Designing a minibinder for the S-Ena endospore appendage

The target is an S-Ena type endospore appendage protein from Bacillaceae, a building block of fibres on the spore surface. The sequence used may be just one domain of it.

Target sequence: MSKKKHKKHKKHKKHKSDVSTINKNCGNICGNLQLDNQVPKLDIWEIYHEKDATVFVSVYNSPTSTDSIKVQAFRKDGSSLFFNVPPGNTSSGTVDYAELIRVSRVNQGTIEGRFCLDINFQTNKD

The binder is a helical protein of 92 residues.

Starting design: MTEAERRLAASAEELLEIIEEHVDDEEFIERVRDYRDRVLAGDPAAYQYLQLHVFQRIIYYLDREAFRRAQRLLDDIWNYFREAHPENRAGR

Predicted structure:
């Protein structure tokens, strides 16, 4: 067992897990999708802390894809919403109290696409 | 070693440096290193997971400037990966 991590050396970087101070709107988080047999689904966002979040999700499916994208958004209360995005289309939705957002293939085709998220954490009420 | 492979490696190294500088979670950093290595080896599944693991964490750790830079690097890595490994593009 090695003990390599010492906090004695002063670092000026701030890394706190205080959710209320981290809850700055970072703008859109956008990423790329490639779904196929190796990666038939992805969890594109998951709540890390127990803080409530409202998430706007937008998913684009390239016209070169051979399948639709199923978007599922799960809420903390166990309910969910979903929608499909056919090739060449973009669809979006907003989910309150979001816990997990998942994209998957509807069938067994190949997908190229892109997603964007706008995440708004509930701040402390004053 | 192709030019795309060199650019991929350079972008991935810079991304890892940003994460190591800002994130105090050794198990997370080790997973990012593992995914980085698999991406450099041409594993398209590893890229998808690298992107998602970084996105799921960076909104909690990075300031706005570091976050935007990390997001740009992930886009660069995506483009260089596809250039270096064209067999991994969908619709092929």
């Amino acid at each position: 067992m090695s003990k390599k991590k010492h906090k004695k050396h002063k670092k000026h970087k701030k890394h706190k897990s205080d959710v209320s101070t981290i809850n700055k709107n970072c703008g859109n988080i956008c990423g790329n999708l490639q779904l196929d047999n190796q990666v038939p689904k992805l969890d594109i966002w998951e709540i890390y802390h127990e803080k409530d979040a409202t998430v706007f999700v937008s998913v684009y499916n390239s016209p070169t894809s051979t399948d639709s994208i199923k978007v599922q958004a799960f809420r903390k209360d166990g309910s969910s919403l979903f929608f499909n995005v056919p090739p060449g289309n973009t669809s979006s939705g907003t989910v309150d109290y979001a816990e997990l957002i998942r994209v998957s293939r509807v069938n067994q085709g190949t997908i190229e696409g892109r997603f964007c998220l706008d995440i708004n954490f509930q701040t402390n009420k004053d | 070693m192709t030019e795309a492979e060199r650019r991929l490696a350079a972008s991935a190294e810079e991304l890892l440096e940003i994460i190591e500088e800002h994130v105090d979670d050794e198990e997370f950093i080790e997973r990012v290193r593992d995914y980085r290595d698999r991406v450099l080896a041409g594993d398209p599944a590893a890229y998808q997971y690298l992107q998602l693991h970084v996105f799921q964490r960076i909104i909690y750790y990075l300031d706005r400037e570091a976050f935007r830079r990390a997001q740009r690097l992930l886009d660069d890595i995506w483009n260089y990966f596809r250039e270096a490994h064209p067999e991994n593009r969908a619709g092929r």

The site consists mainly of strands, including the target's Cys26 to Gln34, Leu42 to Glu46, Glu112, Arg114, Phe115 and Phe121, with loop residues such as Tyr48 and His49 alongside. The binder meets it with its third and fourth helices and its tail. All structures and binding outcomes here are computed, not measured. Each round mutates the working design, the best binder so far, and is judged against it.

1. p.Arg89Lys: keep or toss, binding-wise? Prediction: Either would do, as modelled binding hardly changes. Arginine and lysine at this tail position both just graze the target's Gln34 and Glu112, and the positive charge is preserved. The binder's Tyr60 loses touch with the target's Ile22 at no apparent cost. The starting design remains the working design.

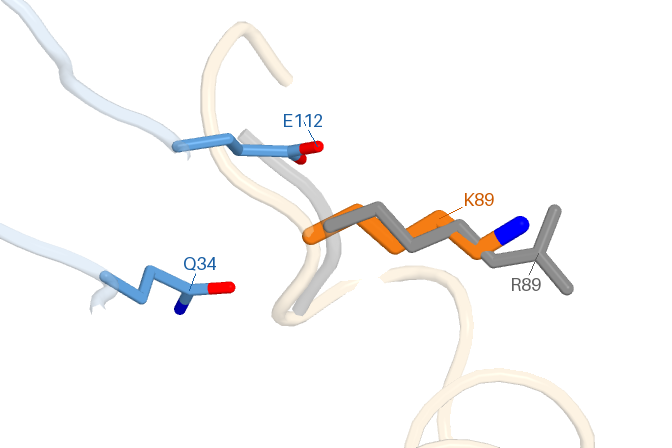
p.Arg89Lys near the target's Gln34 and Glu112, with the old side chain gray, the new one orange and target residues blue. Only one of the repeated predictions is pictured each time, with dashes for its possible hydrogen bonds; the discussion ignores those that don't recur across predictions.

2. Is the p.Gln71Lys variant a stronger or weaker binder than the working design? Prediction: Much weaker, and it is dropped. Gln71, in helix 4, lies at the fringe of the target's Asn28, Ile29 and Cys30. With lysine, the model cannot place the binder reliably. A longer, charged side chain may fit poorly beside this strand, though such faint original contacts explain little.

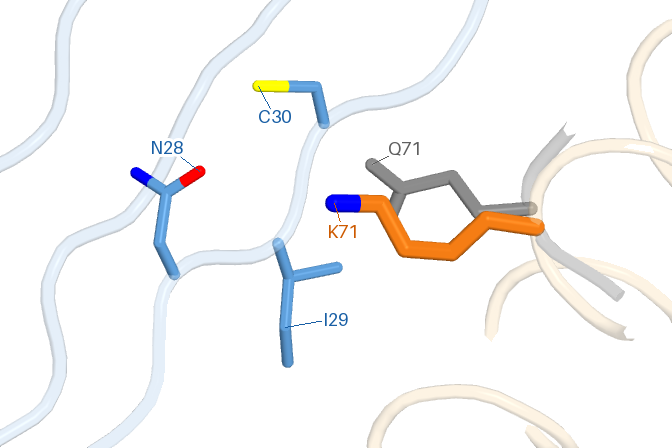
p.Gln71Lys with the target's Asn28, Ile29 and Cys30.

3. For the p.Glu26Ala variant, which way does binding to the target move? Prediction: Neither way. This helix 2 position has no lasting contact with the target as glutamate or alanine, so its charge seems dispensable. The working design is unchanged.

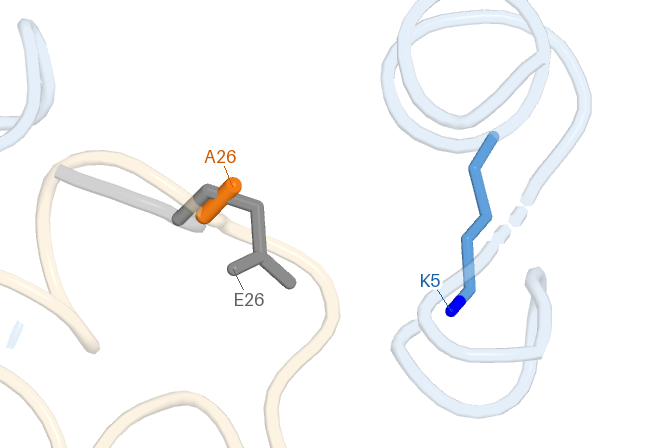
p.Glu26Ala with the target's Lys5.

4. May I ask whether p.Phe55Met is bad news for binding? Prediction: No, neither good nor bad, and it is not adopted. Phe55, in helix 3, rests on the target's Ile29, Cys30, Gly31 and Phe115, while methionine reaches only Ile29 and Cys30. The binder shifts, bringing its Gln56 against the target's Trp45, but parting its Ile59 from Phe121 and its Phe67 from Ile29. An aromatic ring appears unnecessary at position 55.

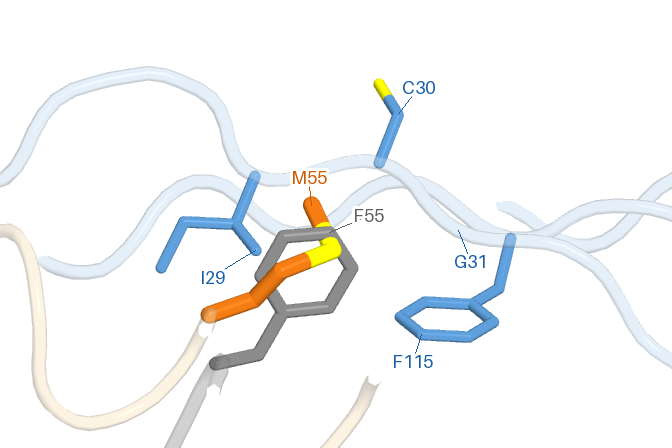
p.Phe55Met with the target's Ile29, Cys30, Gly31 and Phe115.

5. p.Gln48Leu + p.Tyr49Met: keep or toss? Prediction: Toss; modelled binding worsens sharply. In helix 3, Gln48 lies against the target's Gln34 and Leu42, and Tyr49 also leans on Leu42. The variant has no dependable bound structure. Both new side chains are nonpolar, so lost hydrogen-bonding ability may matter, but the mutations cannot be judged separately.

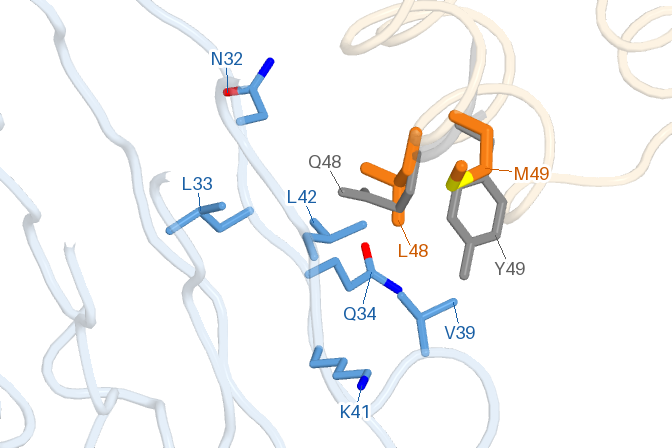
p.Gln48Leu + p.Tyr49Met with target residues including Gln34 and Leu42.

6. Does p.Gln48Val + p.Ile59Leu make a stronger or weaker binder? Prediction: Far weaker, so the pair is discarded. Gln48 normally meets the target's Gln34 and Leu42, and Ile59, further along helix 3, meets Ile29 and Phe121. Again no convincing complex emerges. Sharing an aliphatic residue at position 48 with the previous variant makes that change a suspect, although the altered shape at 59 could contribute.

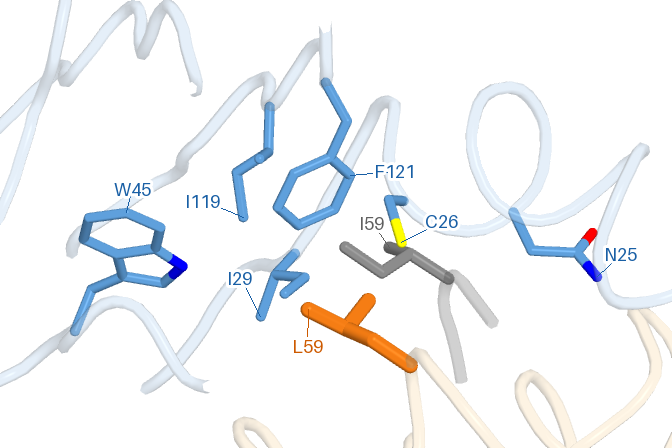
p.Ile59Leu with target residues including Ile29 and Phe121.

7. In which direction does p.Ile59Phe take binding? Prediction: Upward; modelled binding improves, and this becomes the working design. Phenylalanine retains isoleucine's contacts with the target's Ile29 and Phe121 and also reaches Gly27 and Ile119. The larger ring probably fills this hydrophobic patch more completely, outweighing the contact that the binder's Tyr60 loses with the target's Ile22.

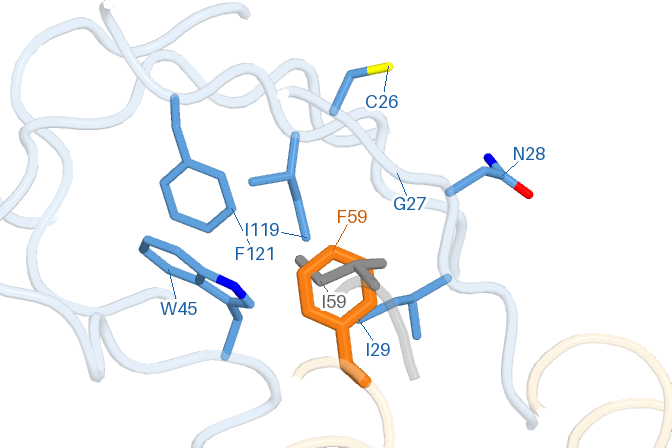
p.Ile59Phe with target residues including Gly27, Ile29, Ile119 and Phe121.

8. Would p.His22Arg + p.Phe81Asn be bad news for binding? Prediction: No, it is good news, and both mutations are carried forward. Neither position 22 in helix 1 nor position 81 in helix 4 consistently touches the target, before or after. The backbone of the binder's Phe59 gains a hydrogen bond to the target's Lys24. The effect may be indirect, but the contacts reveal neither its cause nor which mutation matters.

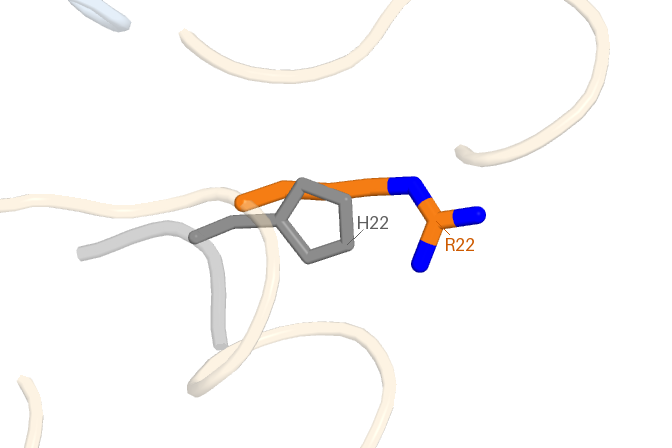
p.His22Arg, with no target residue close enough to be drawn.

9. p.Tyr60Arg + p.Arg82Phe: keep or toss, as far as binding goes? Prediction: Toss; modelled binding is much worse. Tyr60, in helix 3, sits against the target's Tyr48, His49 and Phe121 and hydrogen-bonds through its backbone to Thr21, whereas arginine retains only Tyr48. In helix 4, Arg82 forms a salt bridge with the target's Glu112, while phenylalanine merely rests on Gln34. The binder shifts and its Phe59 leaves the target's Lys24 and Gly27. New hydrogen bonds from the binder's Tyr47 and Gln48 to the target's Gln34 apparently cannot compensate. Either mutation could be responsible.

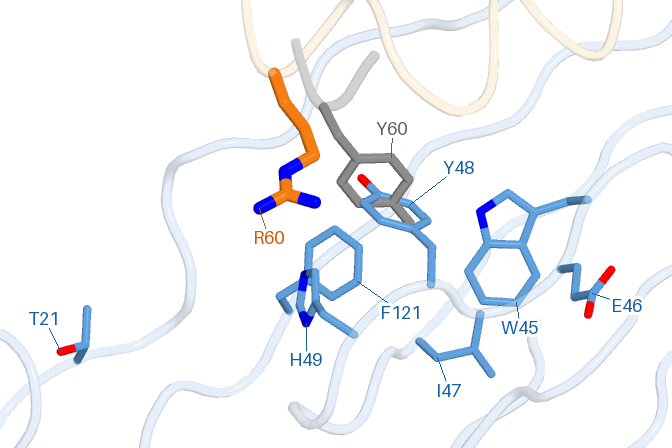
p.Tyr60Arg with target residues including Thr21, Tyr48, His49 and Phe121.

10. Is p.Gln48Tyr + p.Gln56Met stronger or weaker than the working design? Prediction: Neither, about on par, and it is not retained. Tyr48 preserves glutamine's packing on the target's Leu33 and Leu42 and hydrogen-bonds to the backbone of Gln34. Also in helix 3, Gln56 only skims the target's Asp43 and Glu46, while methionine meets Tyr48 of the target. The binder moves, gaining contact with the target's Phe115 and Trp45 but loosening around its own Phe59 and Tyr60. Tyrosine may succeed in replacing Gln48 because it can both pack and hydrogen-bond.

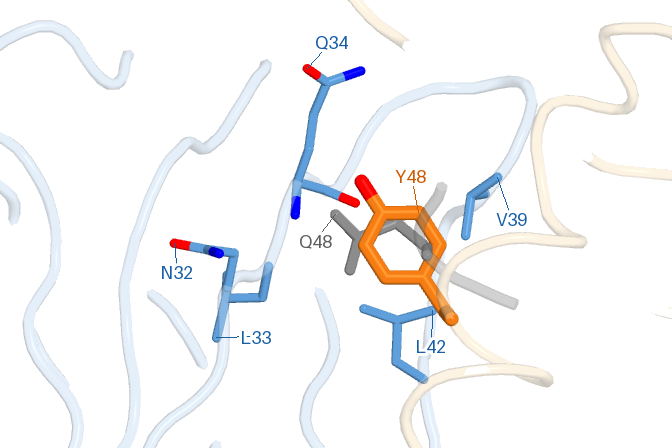
p.Gln48Tyr with target residues including Leu33, Gln34 and Leu42.

11. For p.Ala90Pro, what is the direction of any change in binding? Prediction: There is no real change, so alanine stays. Ala90, in the tail, touches the target's Gln34 and Glu112 and makes backbone hydrogen bonds to both. Proline, which has no backbone NH, loses those bonds but keeps the packing and adds Thr110. The binder's Tyr60 also settles against the target's Thr21. The gains and losses seem to balance.

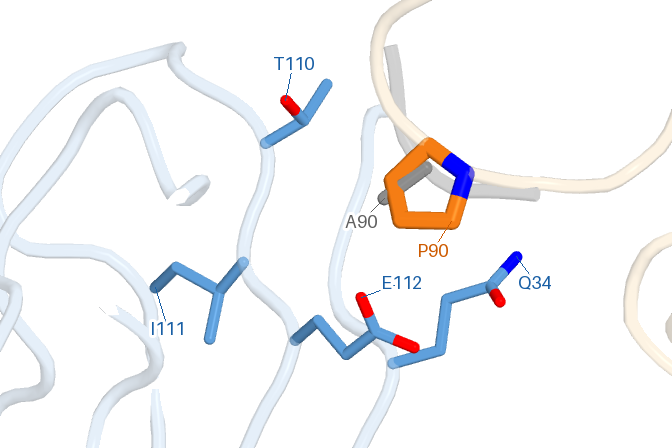
p.Ala90Pro with target residues including Gln34, Thr110 and Glu112.

12. May I ask if p.Tyr60Phe + p.Ala90Pro is bad news for binding? Prediction: Yes; modelled binding worsens, and the pair is dropped. Pro90 behaves as it did alone, when it was neutral, which points to position 60. Phe60 still meets the target's Tyr48 and His49 but loses Phe121 and the backbone bond to Thr21. The binder's Phe67 also leaves the target's Ile29, while its Gln48 gains a bond to the backbone of Gln34. Tyrosine's hydroxyl may help seat the ring, although no direct hydrogen bond from it is evident.

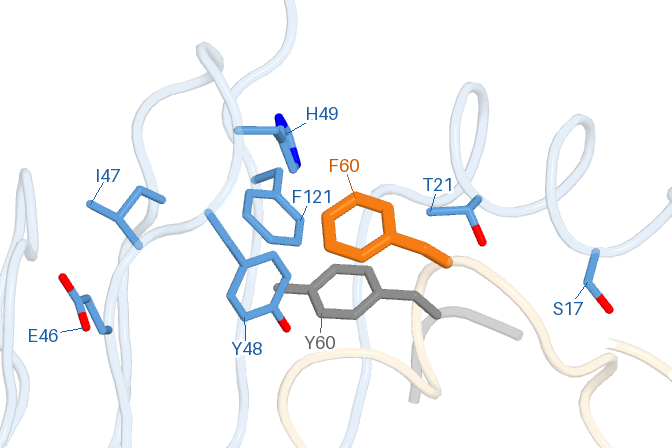
p.Tyr60Phe with target residues including Thr21, Tyr48, His49 and Phe121.

13. p.Phe67Ser: keep or toss? Prediction: Either; modelled binding is about the same, and phenylalanine stays. Serine gives up this helix 4 position's contact with the target's Ile29. Meanwhile the binder's Gln51 meets the target's Phe115, and its Gln71 hydrogen-bonds to the backbone of Asn28, perhaps making up the difference.

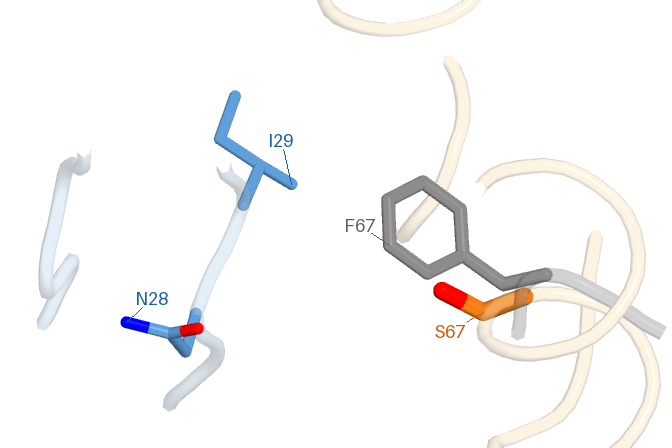
p.Phe67Ser with the target's Asn28 and Ile29.

14. Is the p.Tyr61Gln + p.Trp78His variant the stronger binder or the weaker? Prediction: Weaker by a wide margin, and it is rejected. Tyr61, in helix 3, packs and hydrogen-bonds with the target's Asp18, while glutamine finds no stable partner. Trp78, in helix 4, covers the target's Asn32 and Gln34, but the smaller histidine reaches only Asn32. The binder's Phe59 also loses the target's Lys24 and Gly27. Despite new bonds to the target's backbone at Asn28 and Asn32, shrinking these aromatics seems costly, with each one's share unknown.

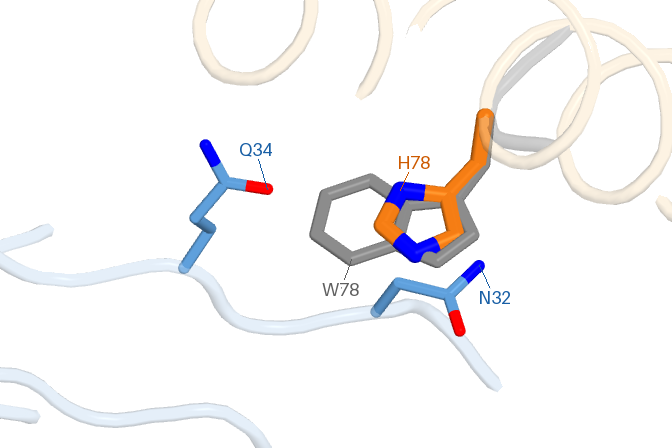
p.Trp78His with the target's Asn32 and Gln34, the old binder overlaid on the new pose.

15. Which way does binding go with p.Asp63Tyr + p.Gly91Leu? Prediction: Steeply downward, so neither is kept. Asp63, in the loop after helix 3, has no regular partner, whereas tyrosine touches the target's Thr21. Position 91 in the tail only brushes the target's Thr110 in either form. The binder shifts, losing its Phe59 bond to the target's Lys24 and its Ala90 packing on Glu112. Bulkier residues might disturb these loops, but the contacts do not settle the cause.

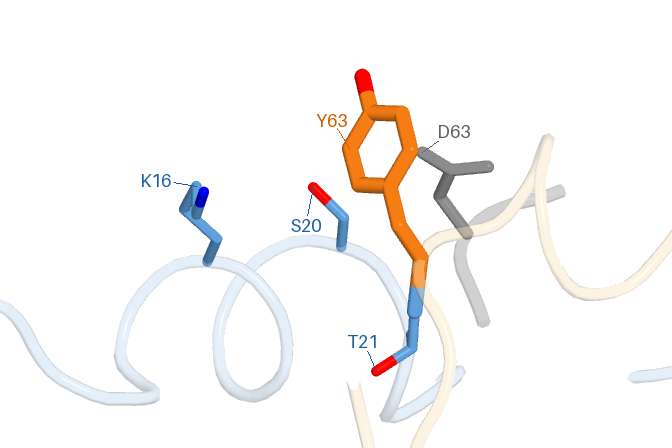
p.Asp63Tyr with the target's Lys16, Ser20 and Thr21.

16. Is p.Pro44Arg + p.Phe59Tyr bad news for binding? Prediction: Yes; modelled binding declines, and the working design stands. Pro44, in the loop before helix 3, rests on the target's Gln38. Arginine hydrogen-bonds to that residue, touches Gln34 and forms a salt bridge with Asp36. Tyr59 keeps the target's Ile29, Ile119 and Phe121 and bonds to Trp45, but loses Gly27 and Lys24 as the binder shifts. A hydroxyl may be unwelcome in this hydrophobic patch, or the loop may need proline's rigidity.

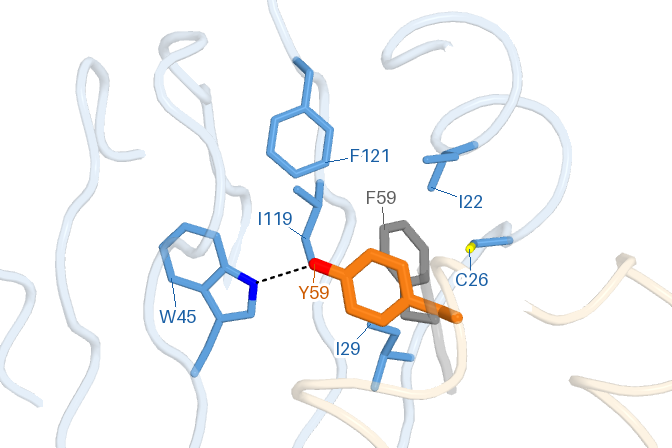
p.Phe59Tyr with target residues including Ile29, Trp45, Ile119 and Phe121, the old binder overlaid on the new pose.

17. p.Leu52Asn + p.Phe55Asn: keep or toss, binding-wise? Prediction: Keep; modelled binding improves, and both join the working design. In helix 3, Leu52 packs against the target's Leu42 and Ile44, while Asn52 hydrogen-bonds to the backbone of Asp43. Asn55 retains the target's Ile29 and trades the ring's packing on Cys30, Gly31 and Phe115 for a bond to the Cys30 backbone. The binder's Gln48 gains a bond to the target's Asn32 backbone, though its Ala90 leaves Glu112. Short amides plausibly suit these strands by satisfying exposed backbone groups. The credit belongs to the pair, as neither is tested alone.

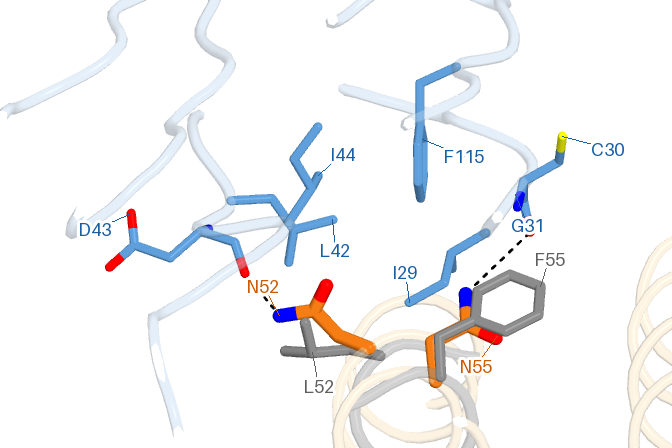
p.Leu52Asn + p.Phe55Asn with target residues including Ile29, Cys30, Leu42, Asp43 and Ile44.

18. Does p.Gln56Lys + p.Gln71Asn bind more strongly or more weakly than the working design? Prediction: About equally, and it is not adopted. Gln56 now bonds to the target's Ile44 backbone and lies against Trp45, while lysine only grazes Asp43 and Glu46. Asn71 falls short of glutamine's bond to the target's Cys30 backbone. New contacts from the binder's Arg64 to the target's Lys24 and Cys26, and from its Ala90 to Gln34, may offset these losses.

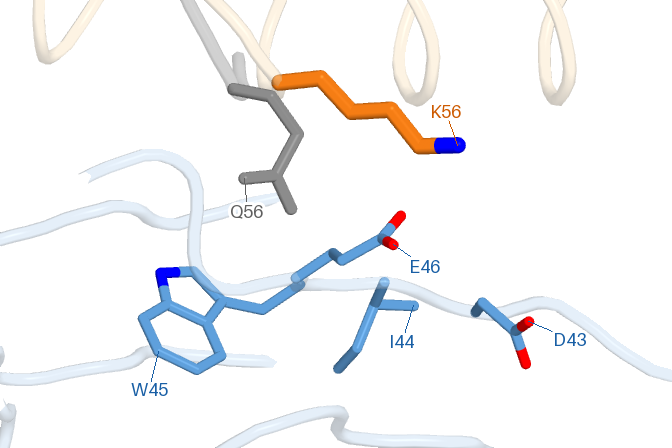
p.Gln56Lys with the target's Asp43, Ile44, Trp45 and Glu46.

19. For p.Gln56His + p.Arg82Glu, in which direction does binding change? Prediction: Strongly downward, and the pair is discarded. His56 exchanges glutamine's contacts with the target's Ile44 and Trp45 for a bond to the Asp43 backbone. Glu82 loses arginine's salt bridge to the target's Glu112 and its hydrogen bond to Gln34, and the binder's Ala90 also leaves Gln34. Since position 56 tolerates methionine and lysine in other pairs, placing a negative charge near Glu112 is the likelier cause, though it is not isolated.

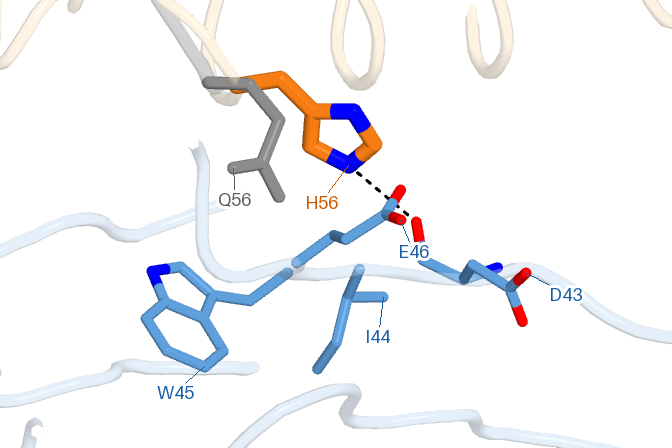
p.Gln56His with the target's Asp43, Ile44, Trp45 and Glu46.

The best design overall comes from round 17 and carries p.His22Arg + p.Leu52Asn + p.Phe55Asn + p.Ile59Phe + p.Phe81Asn. Its interface is modelled with confidence, and it is predicted to bind far better than the starting design.

Final design: MTEAERRLAASAEELLEIIEERVDDEEFIERVRDYRDRVLAGDPAAYQYLQNHVNQRIFYYLDREAFRRAQRLLDDIWNYNREAHPENRAGR

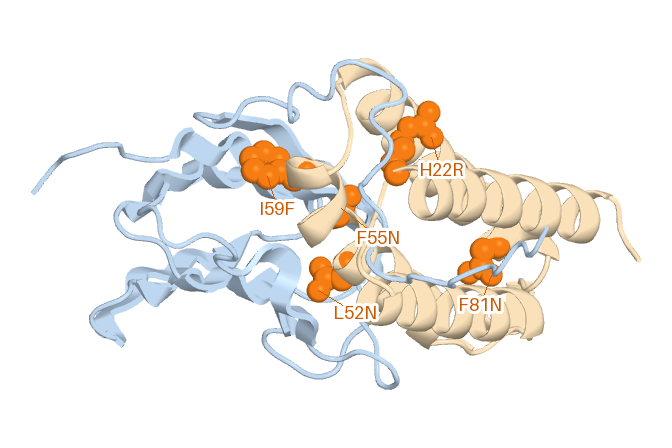
The whole final complex, with the target pale blue, the binder pale orange and side chains that differ from the start as orange spheres.

What does this target want from a binder? The predictions favor amide side chains along helix 3 that hydrogen-bond to the target's strand backbone: Gln48 and Gln51 to Asn32, Asn52 to Asp43, and Asn55 to Cys30. Beside these they favor aromatics, with the binder's Phe59 on the hydrophobic patch around the target's Ile29 and Phe121, and its Tyr60 against the target's Tyr48 and His49. On helix 4, they support keeping Trp78 over the target's Asn32 and Gln34, and Arg82 opposite Glu112. The binder's Asp75 also pairs with the target's Arg114, though it is never varied. Binder positions 26, 56, 67, 89 and 90 appear more forgiving.

The predictions argue against lysine at binder position 71 and phenylalanine at 60. Less certainly, because the mutations come in pairs, they disfavor aliphatic residues at 48, tyrosine at 59, loss of Arg82, smaller residues at 61 and 78, and added bulk at 63 and 91. Overall, they favor hydrogen-bonding groups where the target offers backbone and a well-fitting ring where it offers a hydrophobic surface.